# Substitutions in a nanobody against a fungal DRBM domain

The target was a DRBM domain-containing protein from the fungal family Fomitopsidaceae, and the sequence used may be just one domain of it.

Target sequence: MANEGTSALNNYLQSTEKANLLSWDESTSGPRHEPTWTCICKIDGNEYGRGTGPTKQLARNAAASVALERLMQVAAASQSEIAAGDDNDVPGE

The binder was a 118-residue nanobody, numbered sequentially along its chain.

Starting sequence: EVQLVESGGGLVQPGGSLRLSCAASDYTLSGRLVGWYRQAPGKGREFVAAIFSLGNTLYADSVKGRFTISRDNSKNTVYLQMNSLRAEDTAVYYCAAGAGYYGDLAYWGQGTQVTVSS

This is the structural model for those sequences.
Amino acid sequence: MANEGTSALNNYLQSTEKANLLSWDESTSGPRHEPTWTCICKIDGNEYGRGTGPTKQLARNAAASVALERLMQVAAASQSEIAAGDDNDVPGE
Amino acid sequence: EVQLVESGGGLVQPGGSLRLSCAASDYTLSGRLVGWYRQAPGKGREFVAAIFSLGNTLYADSVKGRFTISRDNSKNTVYLQMNSLRAEDTAVYYCAAGAGYYGDLAYWGQGTQVTVSS
């Protein structure tokens, strides 16, 4: 799971032609010998995910997972709005 | 015509398990984004789990550790194994697949009902 966040996000962004919109803000805090990394994943300049960890890669993976879940939820919402004629509370079939 | 057909839903007691299947016809799921979504009465459609083209997976926080998405390319089928089910998991579950190499989720199944009740 450690590198799945950034790998999954990159794969999704490439498959939807949005890879060029990805950027990162990275910083550290805390004691120099035990820093905490904070990474912010931005899509088209907007924060989509934020994560922390003892290394930059762990913080990036955490941020990427948050961003990707948000992107997947937005995808479902956009589909709902585009198909306004669909009943959102239709019982199962 | 492209069709996604969900199956495996049903009535189950809390703590129980179900395995949902999403089988495709006239569309190859291998190498595609496939996602599971769910919709409870009176609520919007909610992301559950996804498997990406290279096999990486993603889960909503509410199902992590309980649900597992997997793909069997030989059967052109994606599964959602649901363990430790709770009443709040009650919903119609939909699978959805990405269209082409650039599409968002373009193809949706008709859904299968999962009801978790004692």

The target site comprised helical residues from Glu4 to Thr16 and from Ser65 to Gln79, plus the loop residues Glu17 and Asp89. Every structure and binding effect described here was computed, not measured.

Each mutant was built on the working design, meaning the best so far, and compared with it. The starting nanobody had no reliably predicted position on the target.

## N56V

N56V replaced a polar CDR2 asparagine, which had no assignable contacts, with valine. This mutant was thought to leave the binder about as able to bind as before. Its placement remained uncertain, so no structural explanation was possible, and the starting design was kept.

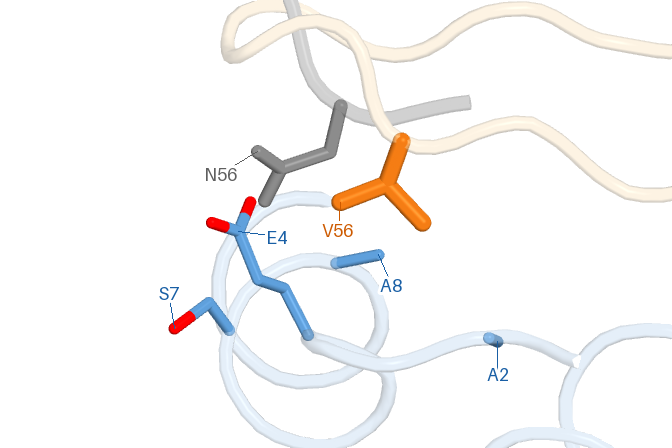
N56V beside target Ala2, Glu4, Ser7 and Ala8, with the old side chain gray, the new one orange and target residues blue. Only one of the repeated predictions is pictured each time, with dashes for its possible hydrogen bonds; the description keeps to bonds found in a majority of the models.

## L58F

L58F put an aromatic ring in place of a CDR2 leucine whose contacts were likewise unknown. The mutant was predicted to bind more tightly and became the working design. The binder now had a defined position, with Phe58 against target Ser65, Leu68 and Glu69. The broad, flat ring probably covered this helical surface well enough to anchor it.

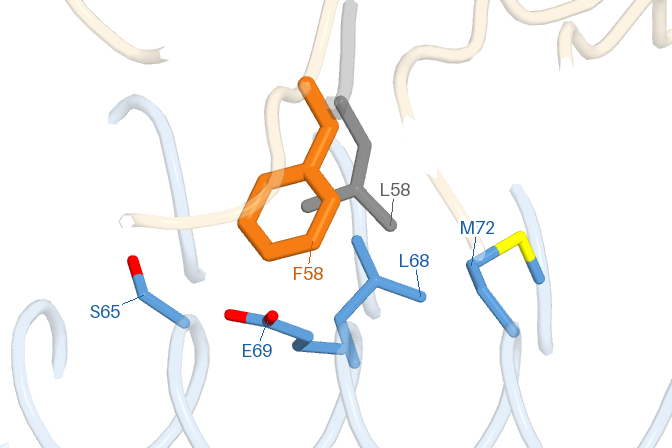
L58F with target Ser65, Leu68, Glu69 and Met72.

## S53H and N56V

In CDR2, Ser53 had grazed target Asn11, while Asn56 lay against target Ala8. With S53H and N56V, the modelled grip tightened, and both were carried forward. His53 lightly touched target Asn11 and Ser15, and Val56 packed against Ala8 and Asn11. Valine may have become useful once the loop was anchored, but its effect could not be separated from the histidine's.

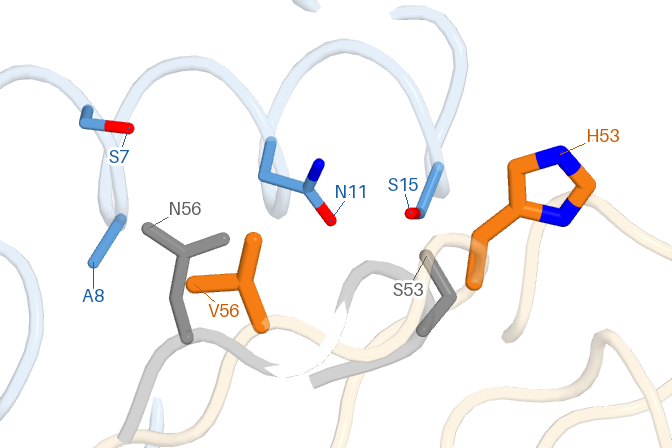
N56V and S53H with target Ser7, Ala8, Asn11 and Ser15.

## F58I

F58I exchanged the ring resting on target Ala8, Ser65, Leu68 and Glu69 for a branched aliphatic side chain. The binder was expected to bind more loosely, so Phe58 stayed. Ile58 reached only target Leu68, and the binder shifted, bringing its Leu33 onto target Met72 and its Phe47 onto Glu69 and Gln73. Hydrophobicity alone apparently could not replace the ring's breadth.

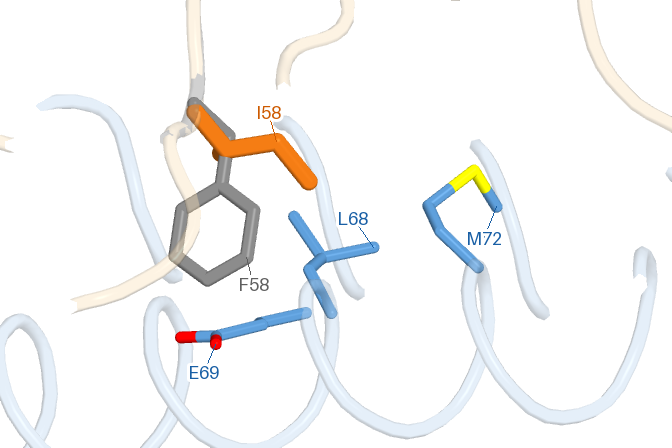
F58I with target Leu68, Glu69 and Met72, the old binder laid onto the new pose.

## F58L and G103L

F58L removed the same ring, while G103L enlarged a CDR3 glycine that had brushed target Thr16. Introducing them sharply decreased predicted affinity, and neither was kept. The binder could no longer be placed reliably. Returning to leucine at 58 plausibly undid the anchor, although Leu103 may have contributed.

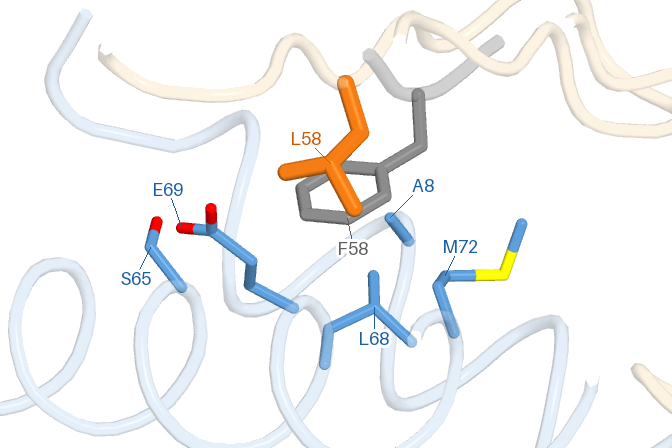
F58L with target Ala8, Ser65, Leu68, Glu69 and Met72.

## F52Y, Y102F and L105E

F52Y added a hydroxyl to a CDR2 ring contacting target Ala8, Asn11, Tyr12, Leu68 and Met72. In CDR3, Y102F removed one from a ring skimming target Ser15, Thr16 and Glu17, and L105E put a charge in place of a leucine on target Ala75.

This mutant was thought to be far less able to bind and was dropped. No dependable arrangement emerged. Burying a hydroxyl or carboxylate against nonpolar surface could have been costly, but no single substitution could be blamed.

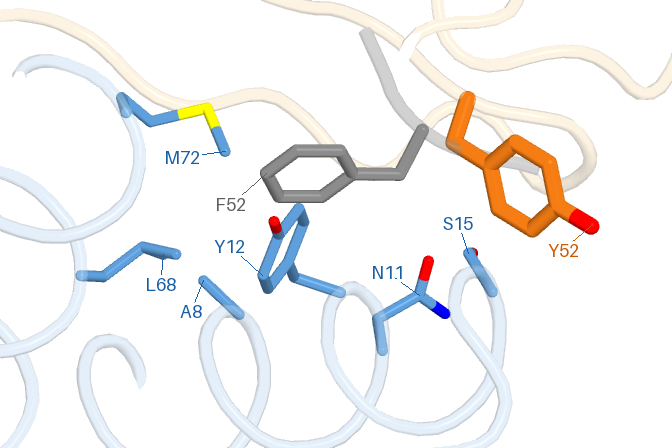
F52Y with target Ala8, Asn11, Tyr12, Ser15, Leu68 and Met72, the mutant laid onto the earlier design's pose.

## L33I and A50E

L33I reshaped a CDR1 leucine lying against target Tyr12, and A50E replaced a CDR2 alanine just touching target Met72. The mutant was predicted to bind much less tightly than the working design, which was retained. Its position was unresolved. A charged glutamate may have fitted badly beside the methionine, or isoleucine's branching may have disturbed the tyrosine contact.

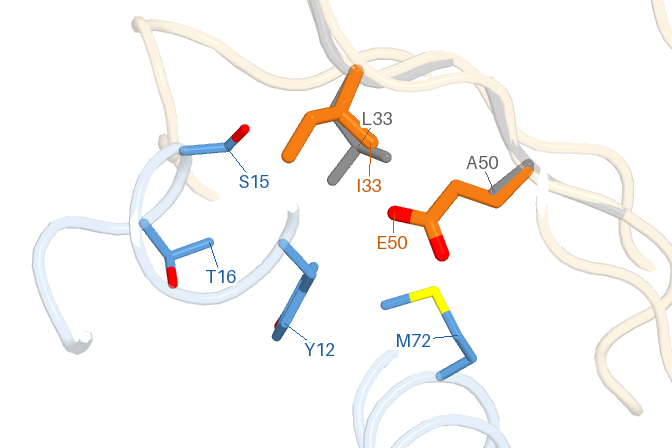
A50E and L33I with target Tyr12, Ser15, Thr16 and Met72, the mutant laid onto the earlier design's pose.

## F52L and Y102R

F52L shrank the binder side chain spanning target Ala8, Asn11, Tyr12, Leu68 and Met72. Y102R put a positive charge where tyrosine had skimmed target Ser15, Thr16 and Glu17. The computed grip tightened, and this became the working design.

Leu52 kept target Ala8, Asn11 and Tyr12 but gave up Leu68 and Met72, while Arg102 only brushed Thr16 and Lys18. These contacts did not explain the gain, though they showed that position 52 needed no ring.

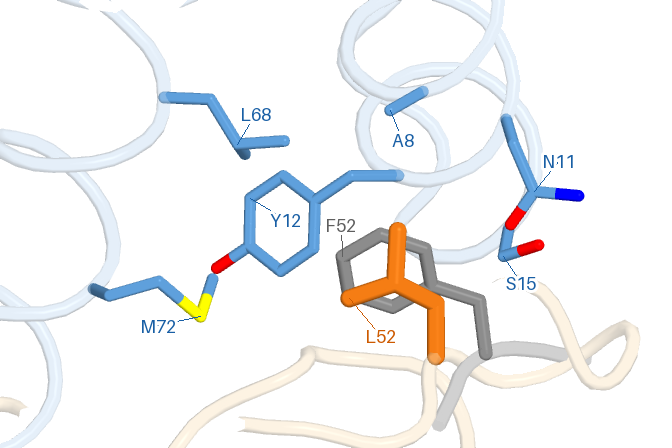
F52L with target Ala8, Asn11, Tyr12, Ser15, Leu68 and Met72.

## G103L and A106W

G103L and A106W added bulk to CDR3, where Gly103 had grazed target Tyr12, Thr16 and Ala75, and Ala106 had grazed target Gln79. The binder was expected to bind more loosely, and both were discarded.

Leu103 packed against target Tyr12 and Thr16, and Trp106 against Ala75 and Gln79, with a backbone hydrogen bond to the latter. However, binder Tyr37 lost its packing on target Met72, binder Leu105 left target Ala75, and binder Asp61 approached the like-charged target Glu69. The new contacts seemingly cost more elsewhere than they supplied.

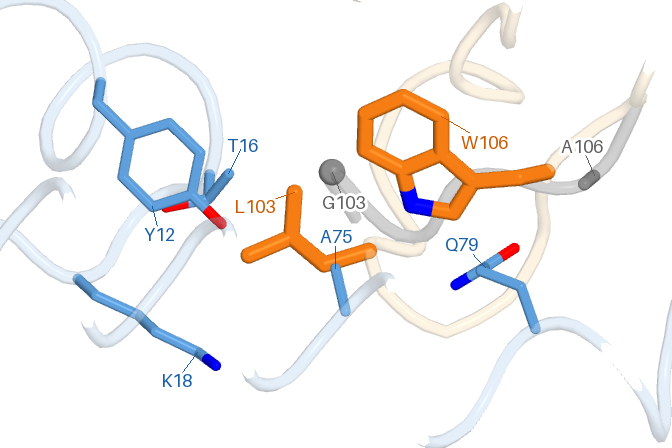
G103L and A106W with target Tyr12, Thr16, Lys18, Ala75 and Gln79, the old binder laid onto the new pose.

## F58Y

F58Y added only a hydroxyl to the ring sitting on target Ser65, Leu68, Glu69 and Met72. It greatly decreased predicted affinity, so Phe58 remained. The binder lost any well-defined placement. With nothing else changed, the likely explanation was that the hydroxyl lacked room or a hydrogen-bonding partner to repay the loss of its surrounding water.

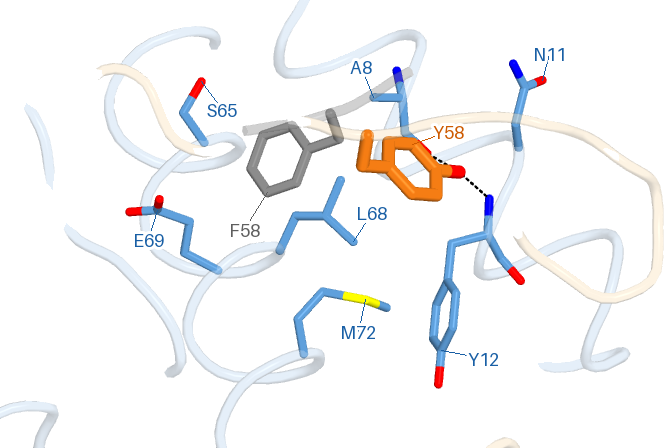
F58Y with target Ala8, Asn11, Tyr12, Ser65, Leu68, Glu69 and Met72.

## L33S and L105P

L33S replaced a leucine lightly touching target Tyr12 and Met72, and L105P replaced the one on target Ala75. This mutant was thought to be much less able to bind and was set aside. It had no trustworthy position. Serine offered less nonpolar surface, and proline restricts the backbone, so either could have unsettled the interface.

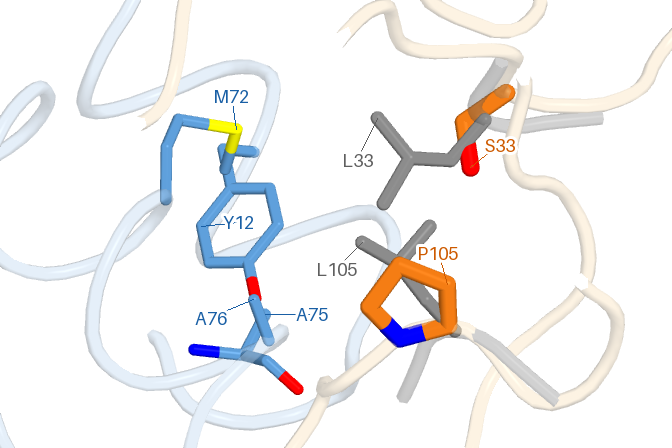
L105P and L33S with target Tyr12, Met72, Ala75 and Ala76, the mutant laid onto the earlier design's pose.

## L54H, F58N and Y101H

L54H altered a CDR2 leucine on target Asn11, F58N the ring on target Ser65, Leu68, Glu69 and Met72, and Y101H a CDR3 tyrosine against target Glu17. The mutant was predicted to bind far less tightly, and none was adopted. Again the binder could not be located with confidence. Small, polar Asn58 was a reasonable suspect, though the histidines were not tested separately.

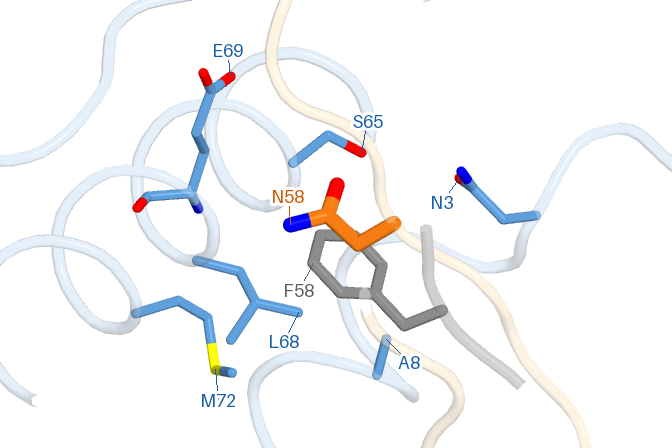
F58N with target Asn3, Ala8, Ser65, Leu68, Glu69 and Met72.

## L54G and F58G

L54G and F58G removed the side chains resting, respectively, on target Asn11 and on the patch around target Leu68. The modelled grip loosened greatly, and the working design stood. Neither glycine held a lasting contact. Binder Leu33 gained packing on target Met72, and binder Phe47 on target Glu69, but this apparently could not offset the lost surface and a more flexible CDR2.

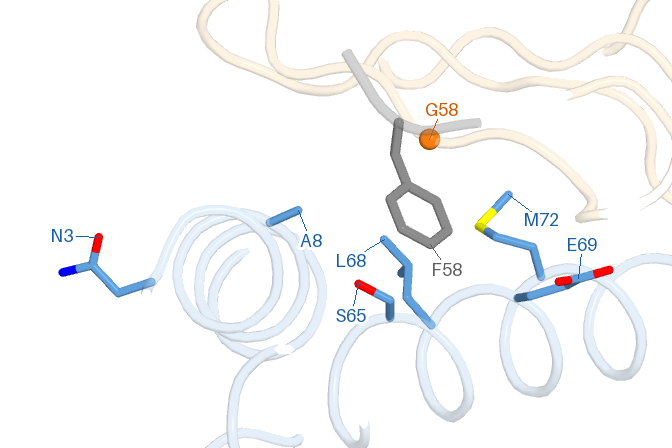
F58G with target Asn3, Ala8, Ser65, Leu68, Glu69 and Met72.

## Y101R, G103N and D104V

Y101R, G103N and D104V all fell in CDR3. Tyr101 had lain against target Glu17, Gly103 had grazed target Tyr12, Thr16 and Ala75, and Asp104 had no consistent partner. The binder was expected to bind more tightly, and all three were carried forward.

As the binder shifted, Arg101 formed a salt bridge with target Glu17. The existing Arg102 formed one too, while packing against target Thr16 and Glu17. Asn103 hydrogen-bonded to the backbone of target Ser15, and Val104 brushed target Asp89. A more positive loop probably suited these acidic surroundings, although the credit belonged to the combination.

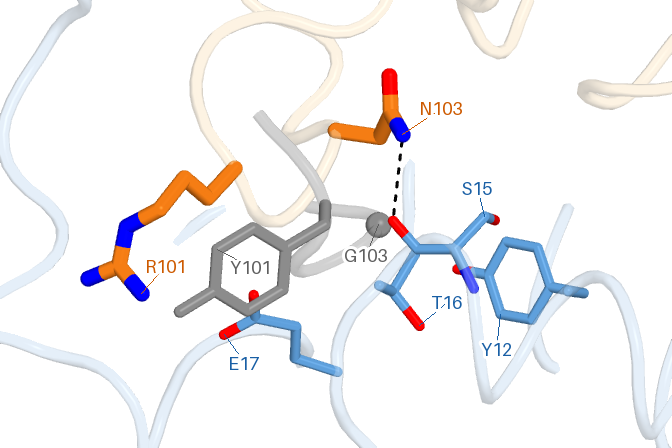
Y101R and G103N with target Tyr12, Ser15, Thr16 and Glu17.

## L52Q and Y59D

In CDR2, L52Q replaced the leucine on target Asn11 and Tyr12, and Y59D a tyrosine just touching target Glu69. Introducing them left predicted affinity essentially unchanged, so neither was kept. Gln52 preserved the packing and hydrogen-bonded to the backbone of target Ala8 and Tyr12, while Asp59 made no lasting contact. Those bonds may merely have repaid the cost of burying an amide, or opposing effects may have cancelled.

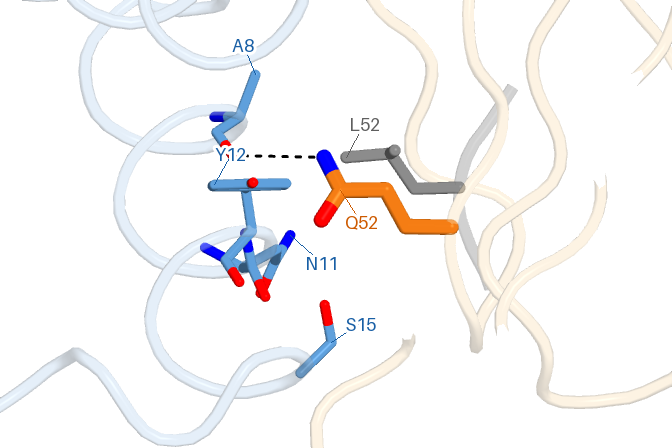
L52Q with target Ala8, Asn11, Tyr12 and Ser15.

## F58R, R102Y and L105W

F58R replaced the ring on target Ser65, Leu68 and Glu69. R102Y removed an arginine lying on target Thr16 and paired with Glu17, and L105W enlarged the leucine on target Ala75. This mutant was thought to be far less able to bind and was not kept.

The binder sat differently altogether: Arg58 formed a salt bridge with target Glu34, Tyr102 grazed target Gln57, and Trp105 lay on target Leu58 and Asn61, making a backbone hydrogen bond to Asn61. Changing several anchors together probably cost it the original site.

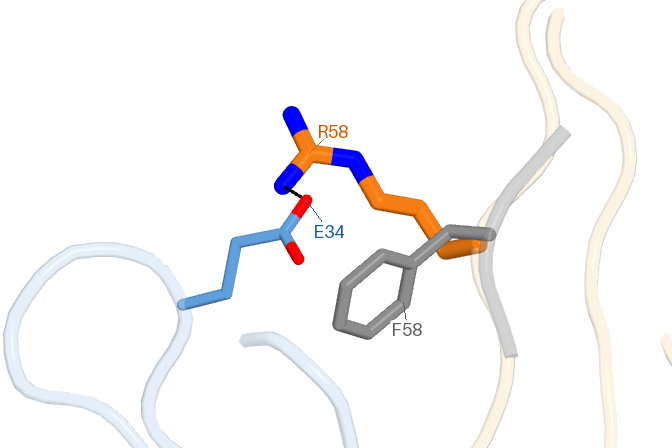
F58R with target Glu34, the old binder laid onto the new pose.

## L52M, R102P and L105D

L52M changed the leucine on target Asn11 and Tyr12, R102P the arginine on target Thr16 and Glu17, and L105D the leucine on target Ala75. The mutant was predicted to bind much less tightly and was dropped.

The binder shifted. Met52 packed against target Ala8, Asn11 and Tyr12, and binder Ala50 met target Met72. Pro102 lay on target Lys18 with no salt bridge, Asp105 had no stable contact, and binder Asn103 lost its hydrogen bond to target Ser15. The damage therefore seemed to lie mainly in CDR3.

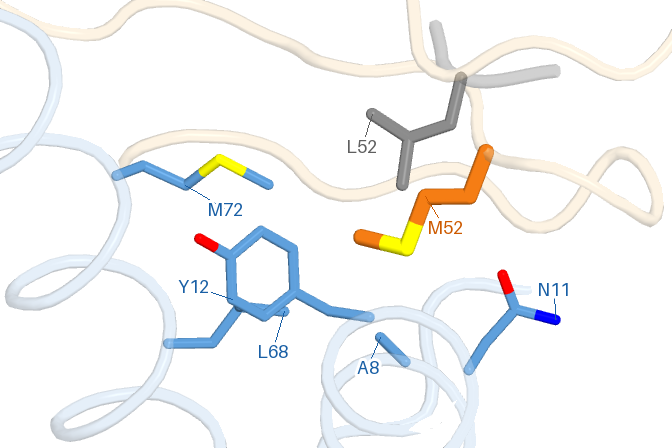
L52M with target Ala8, Asn11, Tyr12, Leu68 and Met72.

## The final design and the target's preferences

The best design overall carried F52L, S53H, N56V, L58F, Y101R, Y102R, G103N and D104V. It was predicted to bind far better than the starting nanobody, through a confidently modelled interface.

Final sequence: EVQLVESGGGLVQPGGSLRLSCAASDYTLSGRLVGWYRQAPGKGREFVAAILHLGVTFYADSVKGRFTISRDNSKNTVYLQMNSLRAEDTAVYYCAAGAGRRNVLAYWGQGTQVTVSS

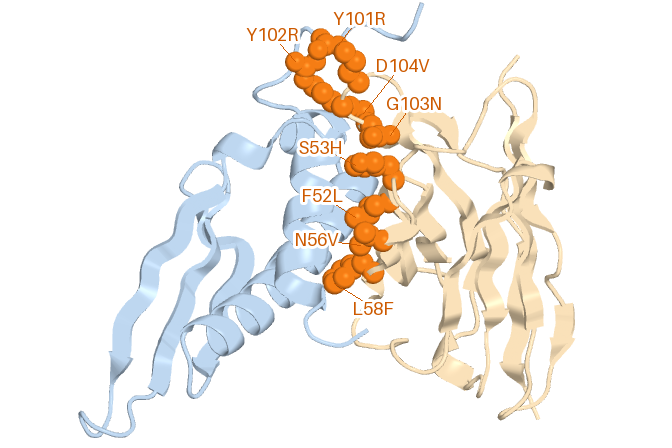
The final complex, with the target pale blue, the binder pale orange and side chains that differ from the start as orange spheres.

The predictions most clearly favored phenylalanine at binder position 58, against target Ser65, Leu68 and Glu69. Leucine, isoleucine and tyrosine each fared worse in direct comparisons. On the helix bearing target Ala8, Asn11 and Tyr12, they favored medium-sized nonpolar residues, namely binder Leu33, Leu52 and Val56, although a mutant with Gln52 did about as well.

In CDR3, they favored arginines at 101 and 102 facing target Glu17, a polar Asn103 reaching the backbone of target Ser15, and Leu105 on target Ala75. The binder's unaltered framework completed the interface: Tyr37 and Phe47 packed on target Met72, Tyr37 and Trp108 on target Ala76, and Tyr37, Arg45, Phe47 and Asp61 made backbone-mediated hydrogen bonds along that helix.

Above all, the predictions argued against replacing binder Phe58. More tentatively, because these substitutions came in combinations, they disfavored acidic residues at 50 or 105, proline at 102 or 105, and bulky side chains at 103 and 106 together.